Antibody mutations against a bacterial acyl-CoA thioesterase

The surface this antibody Fv covers on its target, a bacterial acyl-CoA thioesterase, is made mainly of a helix near the end of the chain and a neighbouring proline-rich loop, with the N-terminal stretch at one edge. Every structure and every change in binding described here is computed, and none is measured.

The target sequence: MTAEPPMFSHRLRVRYAEVDAQAVVYNAHYLMYYDIALVEYLRAQGLPEPATPPEPGRDFVVKRTSLEFDAPLRLDDLFDVTCRVARLGRSSITFALTIVRAGESTPCNRGEIIWVYTDMQQRRACPIPAHLRALLLGAATTSAPARP

The starting design: VH: EVKLHQSGAELVNPGASVKISCKAPGYTSLSNLLEWVKQRPGHGLEWIGEINIYNGKTNYNEKFKDKATFTADTSSNTAYMQLSSLTSDDSAVYYCAKVNFLYWGQGTTVTVSS VL: DIELTQSPSSMYASLGERVTITCKASQDVYNALNWFQQKPGKSPKTLIYHANYLQDGVPSRFSGSGSGQDYSLIISSLEFEDMGIYYCLQGFKKPYTFGGGTKLELK

Predicted structure:
Amino acid sequence: MTAEPPMFSHRLRVRYAEVDAQAVVYNAHYLMYYDIALVEYLRAQGLPEPATPPEPGRDFVVKRTSLEFDAPLRLDDLFDVTCRVARLGRSSITFALTIVRAGESTPCNRGEIIWVYTDMQQRRACPIPAHLRALLLGAATTSAPARP
Amino acid sequence: EVKLHQSGAELVNPGASVKISCKAPGYTSLSNLLEWVKQRPGHGLEWIGEINIYNGKTNYNEKFKDKATFTADTSSNTAYMQLSSLTSDDSAVYYCAKVNFLYWGQGTTVTVSS
Amino acid sequence: DIELTQSPSSMYASLGERVTITCKASQDVYNALNWFQQKPGKSPKTLIYHANYLQDGVPSRFSGSGSGQDYSLIISSLEFEDMGIYYCLQGFKKPYTFGGGTKLELK
């Protein structure tokens, strides 16, 4: 079977501060939406708050981010940010993310974010330990609703 | 390395309550979720539910929601499970587990006497 | 609830033999499947997580395979200390559920 696995989803609403004069979300804020959803994904898996490193002296560092903009979000839109682990390597994890307006099925935006587990003192990639792999590969499907 | 230490065996009367603990000494901030599991012969293993030790949020298996109550003490990294209105069906070994069941406690045997 | 069916329920095997234990899920669990070993009177010890990842400290003769609904635990060359009961566990959908176990005994 090659069916798409269920994805974690986090609902948000576009806020006034996030749009330009045409009430359209400025492109940089899409990364913020993806970051919010990733934080909520990790929380659902049981990982600590984002400011706390997973191990002393080791943390994930963003290696690459790519976004595709297919349609705009506008002020007051409700939308879902989905994410899943697309690939888990020795030292890296790749997230695949989408943004879909509430009630629709076609993504407005698609993202890919690659993190590398890094020894911060030596500034080198290091293996993701088993306990982190186990947490990152969990399959939580929803989070708490976004605040109004 | 995460090591989970559970409280000792309990011999209790029917109708009473018991509270068992699970402490993760050497805790890191890698996982805040802790799972509780019941094991008895003839009924296999059953997931009772989970608690987030950091914020106290719980998820119960519907089967156990009127039997088990989870609490936690964040400062000591200790989770507690209280079993109420004990019957012989509650006689079992109870395990805690963390990090998506990667680490298990040593088990706590509860025996409900007649 | 997702039902996990292990096969066989028990087996005898000889030292050095290749052993395969299977676990079938009632629906796709997307590799959220663990294998653990339990010896009499002892706590579970996780061997394999997420279908095919080996837990730290577990001998390399243990491996996991499968996807979708069909998963296997493989012991490439059985050793004396491998006797015990083996369980699968799905962590995909709550309530989390367990297989019925496979008792592995020396022939």

Numbering runs sequentially along each chain. Binder residues are marked VH or VL, and unmarked residues belong to the target. At the start, CDR-H1 reaches the loop at Gly46 and Pro54, CDR-H3 and VL side chains cover the helix from Ala130 to Leu137, and VL also meets Pro5 and Pro6. Each trial modifies the best design so far, called the reference.

If the binder carried VH Asn32 to Tyr and VH Asn100 to Leu, would its binding get stronger? Yes, it is predicted to. In CDR-H1, VH Tyr32 keeps the backbone hydrogen bond with Gly46 and adds packing against Gly46 and Pro48. In CDR-H3, VH Leu100 gives up the asparagine's hydrogen bond to the Ala134 backbone and only grazes the target. Aromatic rings sit well against proline, so the tyrosine is the likelier contributor, though the pair is not separated. Both mutations enter the reference.

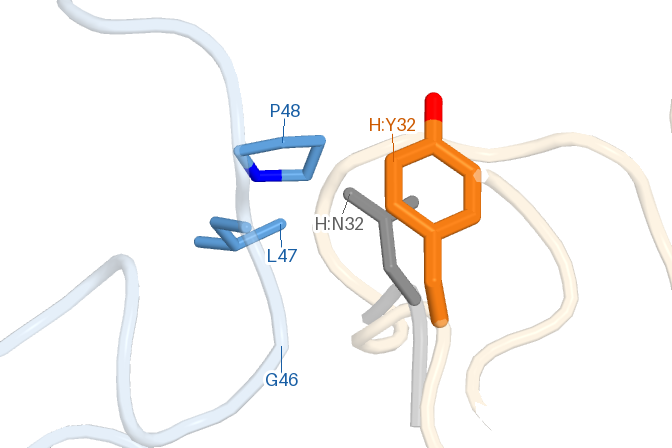
VH Asn32 to Tyr beside Gly46, Leu47 and Pro48, with the old side chain gray, the new one orange and target residues blue. These views use one predicted model apiece and draw its polar contacts as dashes; the discussion ignores those that don't recur across predictions.

Does a variant with VH Leu33 to Ile, VH Tyr54 to Arg and VH Leu100 to Lys hold the target more tightly? In the model, seemingly yes. VH Arg54, in CDR-H2, trades packing on Pro48 for a salt bridge with Glu49. VH Lys100 lies against Ala134 and Leu135 and hydrogen bonds to Gln45, a fitting use of a long hydrocarbon stem with a polar tip. VH Ile33 keeps Gly46 but loses Gln45. The new polar links plausibly help, and all three mutations carry forward.

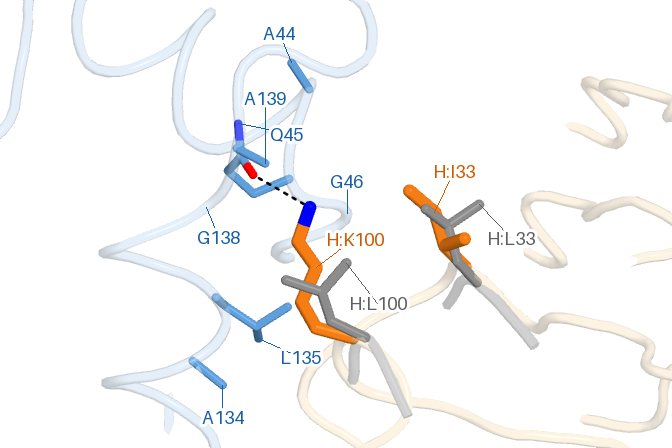
VH Leu100 to Lys and VH Leu33 to Ile near Gln45, Gly46, Ala134 and Leu135.

True or false: the VL Tyr49 to Met variant binds less tightly than the reference. True, and the predicted loss is large. This framework tyrosine spans Ala130, Arg133 and Ala134, whereas methionine reaches only Ala134. Elsewhere, VH Tyr32 loses contact with Leu47 and Glu49. A flexible chain apparently cannot replace a broad, flat ring on this helix face, and the tyrosine stays.

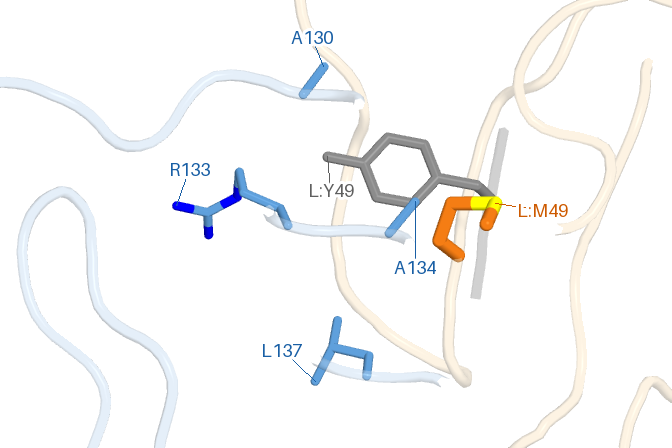
VL Tyr49 to Met opposite Ala130, Arg133 and Ala134.

Is the variant with VH Tyr32 to Arg and VL Gly91 to Leu worth pursuing? Not for binding, which is predicted to be about the same. VH Arg32 keeps the Gly46 backbone bond and Pro48 packing, and turns a hydrogen bond with Glu49 into a salt bridge, but loses Leu47. VL Leu91, in CDR-L3, finds no lasting contact, where glycine had few to lose. Packing on His131 also thins, so gains and losses may cancel. Neither mutation is kept.

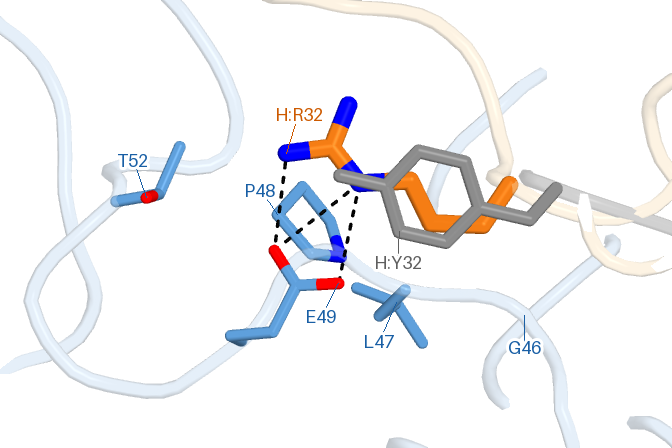
VH Tyr32 to Arg beside Gly46, Leu47, Pro48 and Glu49.

Does VH Leu30 to Arg strengthen or weaken the complex? The prediction is that it strengthens it. Leucine at this CDR-H1 position rests on His131. Arginine instead runs along the loop, touching Pro48, Thr52, Pro54 and Pro56 and hydrogen bonding to the Pro53 backbone. Prolines offer nonpolar rings and backbone carbonyls but no amide hydrogen, which probably suits a long side chain ending in hydrogen bond donors. This single mutation joins the reference.

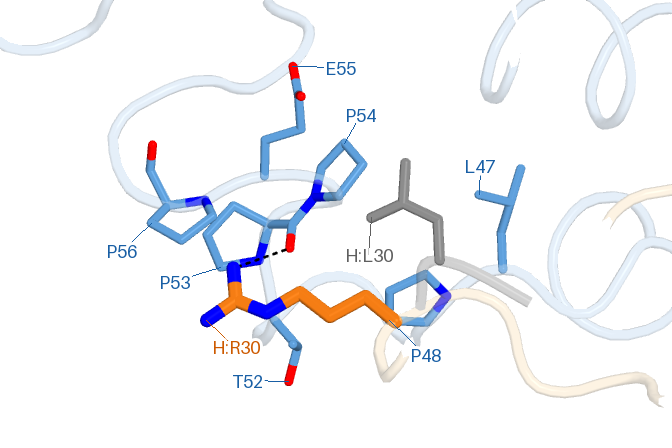
VH Leu30 to Arg along Pro48, Thr52, Pro53, Pro54 and Pro56.

What would you expect from VH Arg30 to Asp, VL Gln55 to Lys and VL Gly91 to Ser together? Expect much weaker binding, according to the model. VH Asp30 only brushes the target, losing the loop packing and the bond to Pro53. It is short, cannot donate that bond, and brings negative charge near a loop carrying Glu49 and Glu55. VL Lys55 loses a faint contact with Ala130, and VL Ser91 remains marginal. Losing the arginine is the likeliest cause, though it is not isolated. The reference stands.

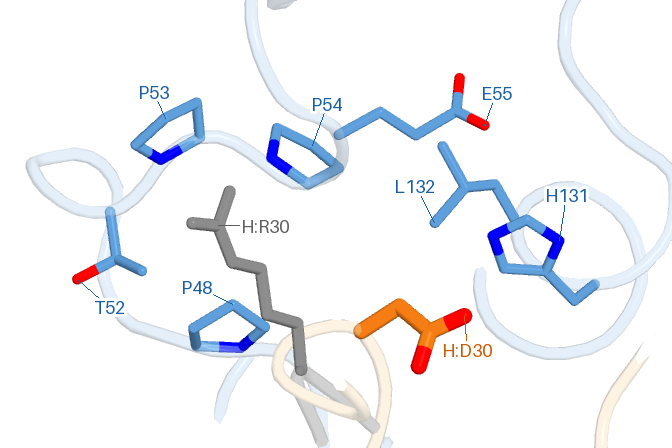
VH Arg30 to Asp near Pro48, Pro53, Pro54 and His131.

If the binder carried VH Tyr32 to His, VH Ile33 to Thr and VL Asp56 to Asn, would binding get stronger? No, it is predicted to weaken greatly. The model cannot place this variant reliably, so there are no new contacts to read. In the reference, the two VH residues cover Gly46 through Pro48, while VL Asp56 just skims Ala130. Smaller, more polar side chains might cover the loop poorly, but that is conjecture. All three are dropped.

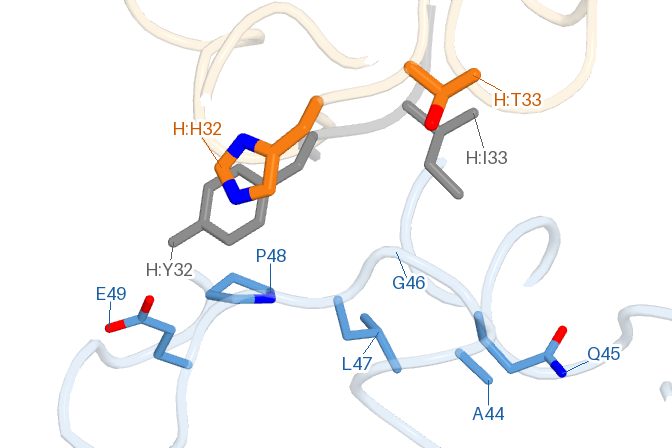
VH Tyr32 to His and VH Ile33 to Thr near Gly46, Leu47 and Pro48.

Does the variant with VH Leu102 to Glu and VL His50 to Ser hold on more tightly? Seemingly not; its predicted grip loosens sharply. Again no trustworthy arrangement emerges. In the reference, VH Leu102 rests on Ala134 and VL His50 on Leu137. A charge against the first nonpolar spot and a shorter side chain at the second could each be costly. The reference is unchanged.

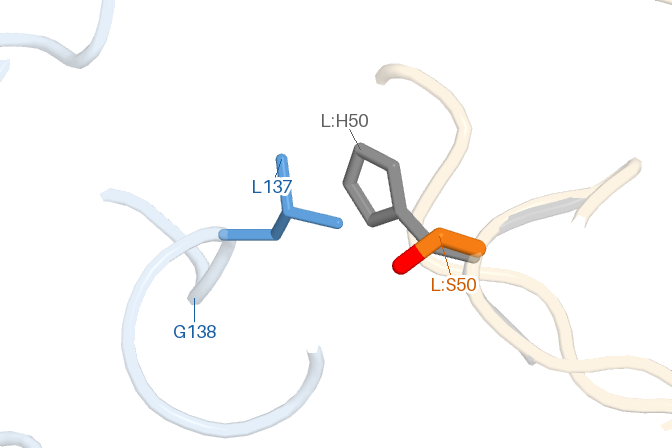
VL His50 to Ser near Leu137 and Gly138, with the variant laid onto the earlier design's pose.

True or false: VH Tyr32 to Ile gives looser binding than the reference. True, as computed. Isoleucine preserves the backbone bond and packing at Gly46 but misses Leu47 and Pro48, and some neighbouring contacts fade too. Tyrosine and arginine both reach Pro48, while asparagine and isoleucine do not, suggesting that reach matters more here than hydrophobicity alone. The tyrosine remains.

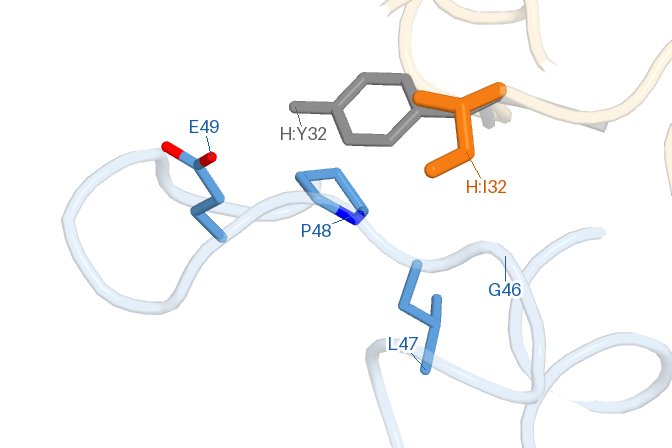
VH Tyr32 to Ile beside Gly46, Leu47 and Pro48.

Is a variant with VH Asn52 to Glu, VH Leu102 to Val and VL Gly91 to Trp worth pursuing? No, it is predicted to bind far worse. Its position on the target is too uncertain for contacts to explain why. Valine may fall short of Ala134, tryptophan may crowd a glycine's space near Ala139, and glutamate adds charge where asparagine only grazes Arg43. None can be singled out, and none is kept.

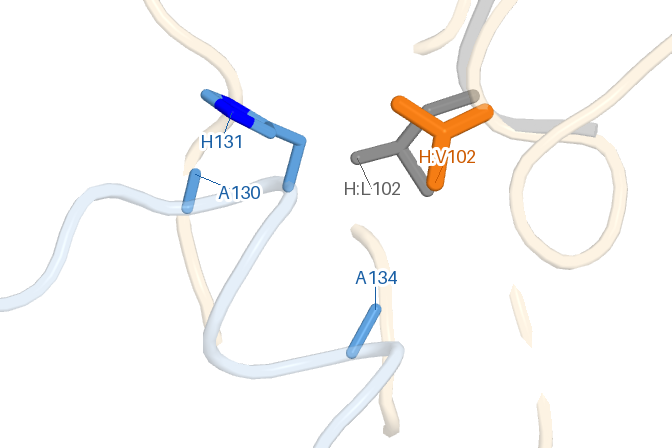
VH Leu102 to Val near Ala130, His131 and Ala134.

Does VH Ser31 to Arg strengthen or weaken the complex? It does neither in the prediction. Serine hardly meets the target, while arginine contacts Leu47, Pro54 and Leu135 and hydrogen bonds to the Pro54 backbone. Next door, however, VH Arg30 loses its bond to Pro53 and its contact with Pro56. The two arginines may compete for the same loop. The reference keeps its serine.

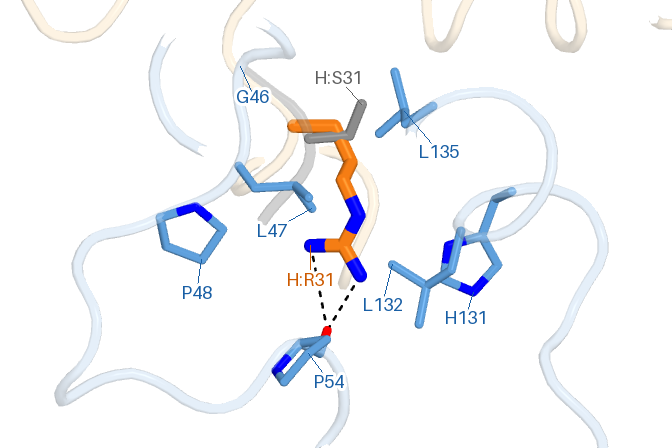
VH Ser31 to Arg among Leu47, Pro54, His131 and Leu135.

What would you expect from VH Ser31 to Arg combined with VL Tyr49 to Phe and VL Asp56 to Glu? Expect stronger binding, probably, on the model's evidence. VH Arg31 now hydrogen bonds to both the Pro54 backbone and His131, while VH Arg30 keeps its bond to Pro53. VL Phe49 covers the same helix residues as tyrosine, suggesting the hydroxyl is dispensable. VL Glu56, in CDR-L2, is one carbon longer than aspartate and reaches Ala130, with packing and a hydrogen bond to its backbone. Since the arginine alone changes little, the gain seems to need one or both VL mutations. All three enter the reference.

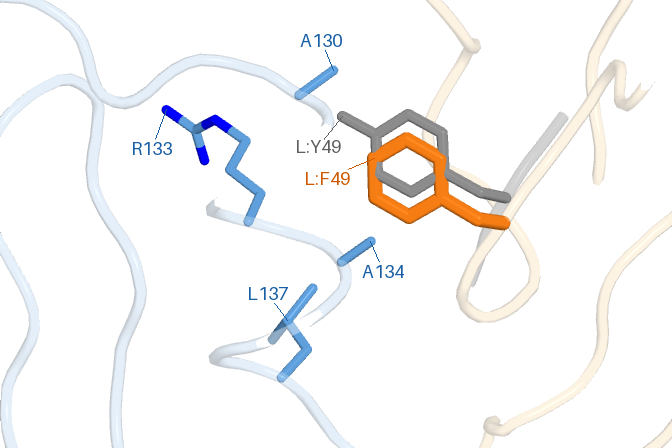
VL Tyr49 to Phe opposite Ala130, Arg133 and Ala134.

If the binder carried VH Leu34 to Met, VH Asn55 to Thr and VL Lys94 to Thr, would binding get stronger? No, it is predicted to stay about the same. None of these positions makes a persistent target contact before or after, which likely explains the indifference, although VL Phe92 picks up Ala139. The mutations are left behind.

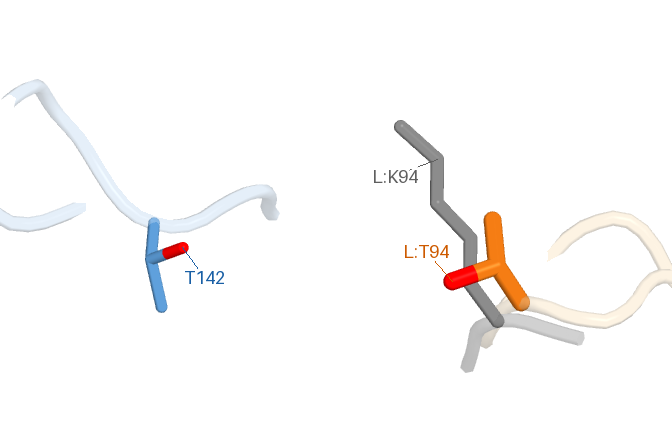
VL Lys94 to Thr, shown with the target's Thr142.

Does the variant with VH Asn59 to Thr and VH Val99 to Glu hold on more tightly? Seemingly not; the modelled grip is far looser. No dependable complex results, so we can only reason from the reference. There VH Asn59 has no regular contact, while VH Val99, in CDR-H3, sits against His131 and Leu135. Burying a carboxylate in that spot is the more plausible culprit. Neither mutation is kept.

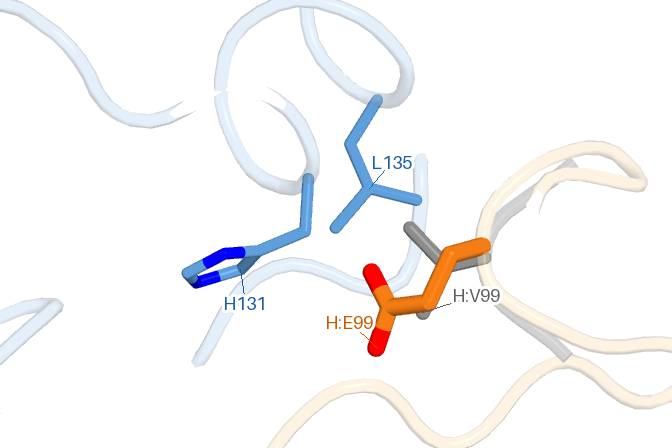
VH Val99 to Glu facing His131 and Leu135.

The best design overall comes from the twelfth trial. It is predicted to bind far better than the start, with moderate confidence in the modelled interface. Its new residues are VH Arg30, Arg31, Tyr32, Ile33, Arg54 and Lys100, and VL Phe49 and Glu56.

Its sequence: VH: EVKLHQSGAELVNPGASVKISCKAPGYTSRRYILEWVKQRPGHGLEWIGEINIRNGKTNYNEKFKDKATFTADTSSNTAYMQLSSLTSDDSAVYYCAKVKFLYWGQGTTVTVSS VL: DIELTQSPSSMYASLGERVTITCKASQDVYNALNWFQQKPGKSPKTLIFHANYLQEGVPSRFSGSGSGQDYSLIISSLEFEDMGIYYCLQGFKKPYTFGGGTKLELK

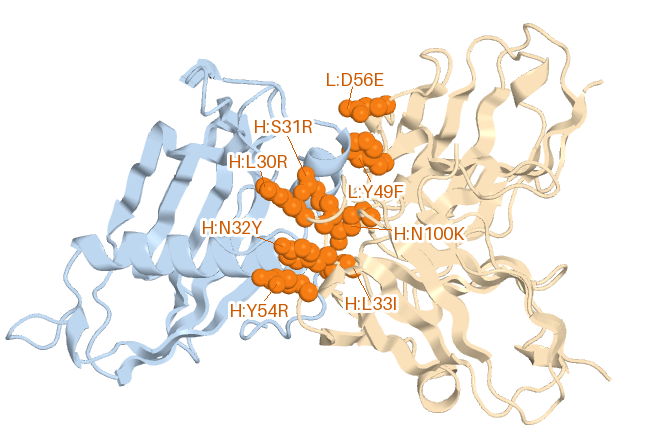
The whole final complex, with the target pale blue, the binder pale orange and side chains that differ from the start as orange spheres.

So what does this target want? Along its loop, the predictions favor long side chains that both pack and donate hydrogen bonds: arginine at VH 30, and a residue at VH 32, such as tyrosine, that reaches Pro48. On its helix, they favor an aromatic ring at VL 49 and retaining nonpolar VH Val99 and Leu102, along with VL His50. VH Arg54 facing Glu49, VH Lys100 reaching Gln45, VH Arg31 linking loop and helix, and VL Glu56 at Ala130 are favored only as parts of combinations. The predictions argue against losing the ring at VL 49 or shortening VH 32 and, less directly, against acidic residues at VH 30, 99 and 102.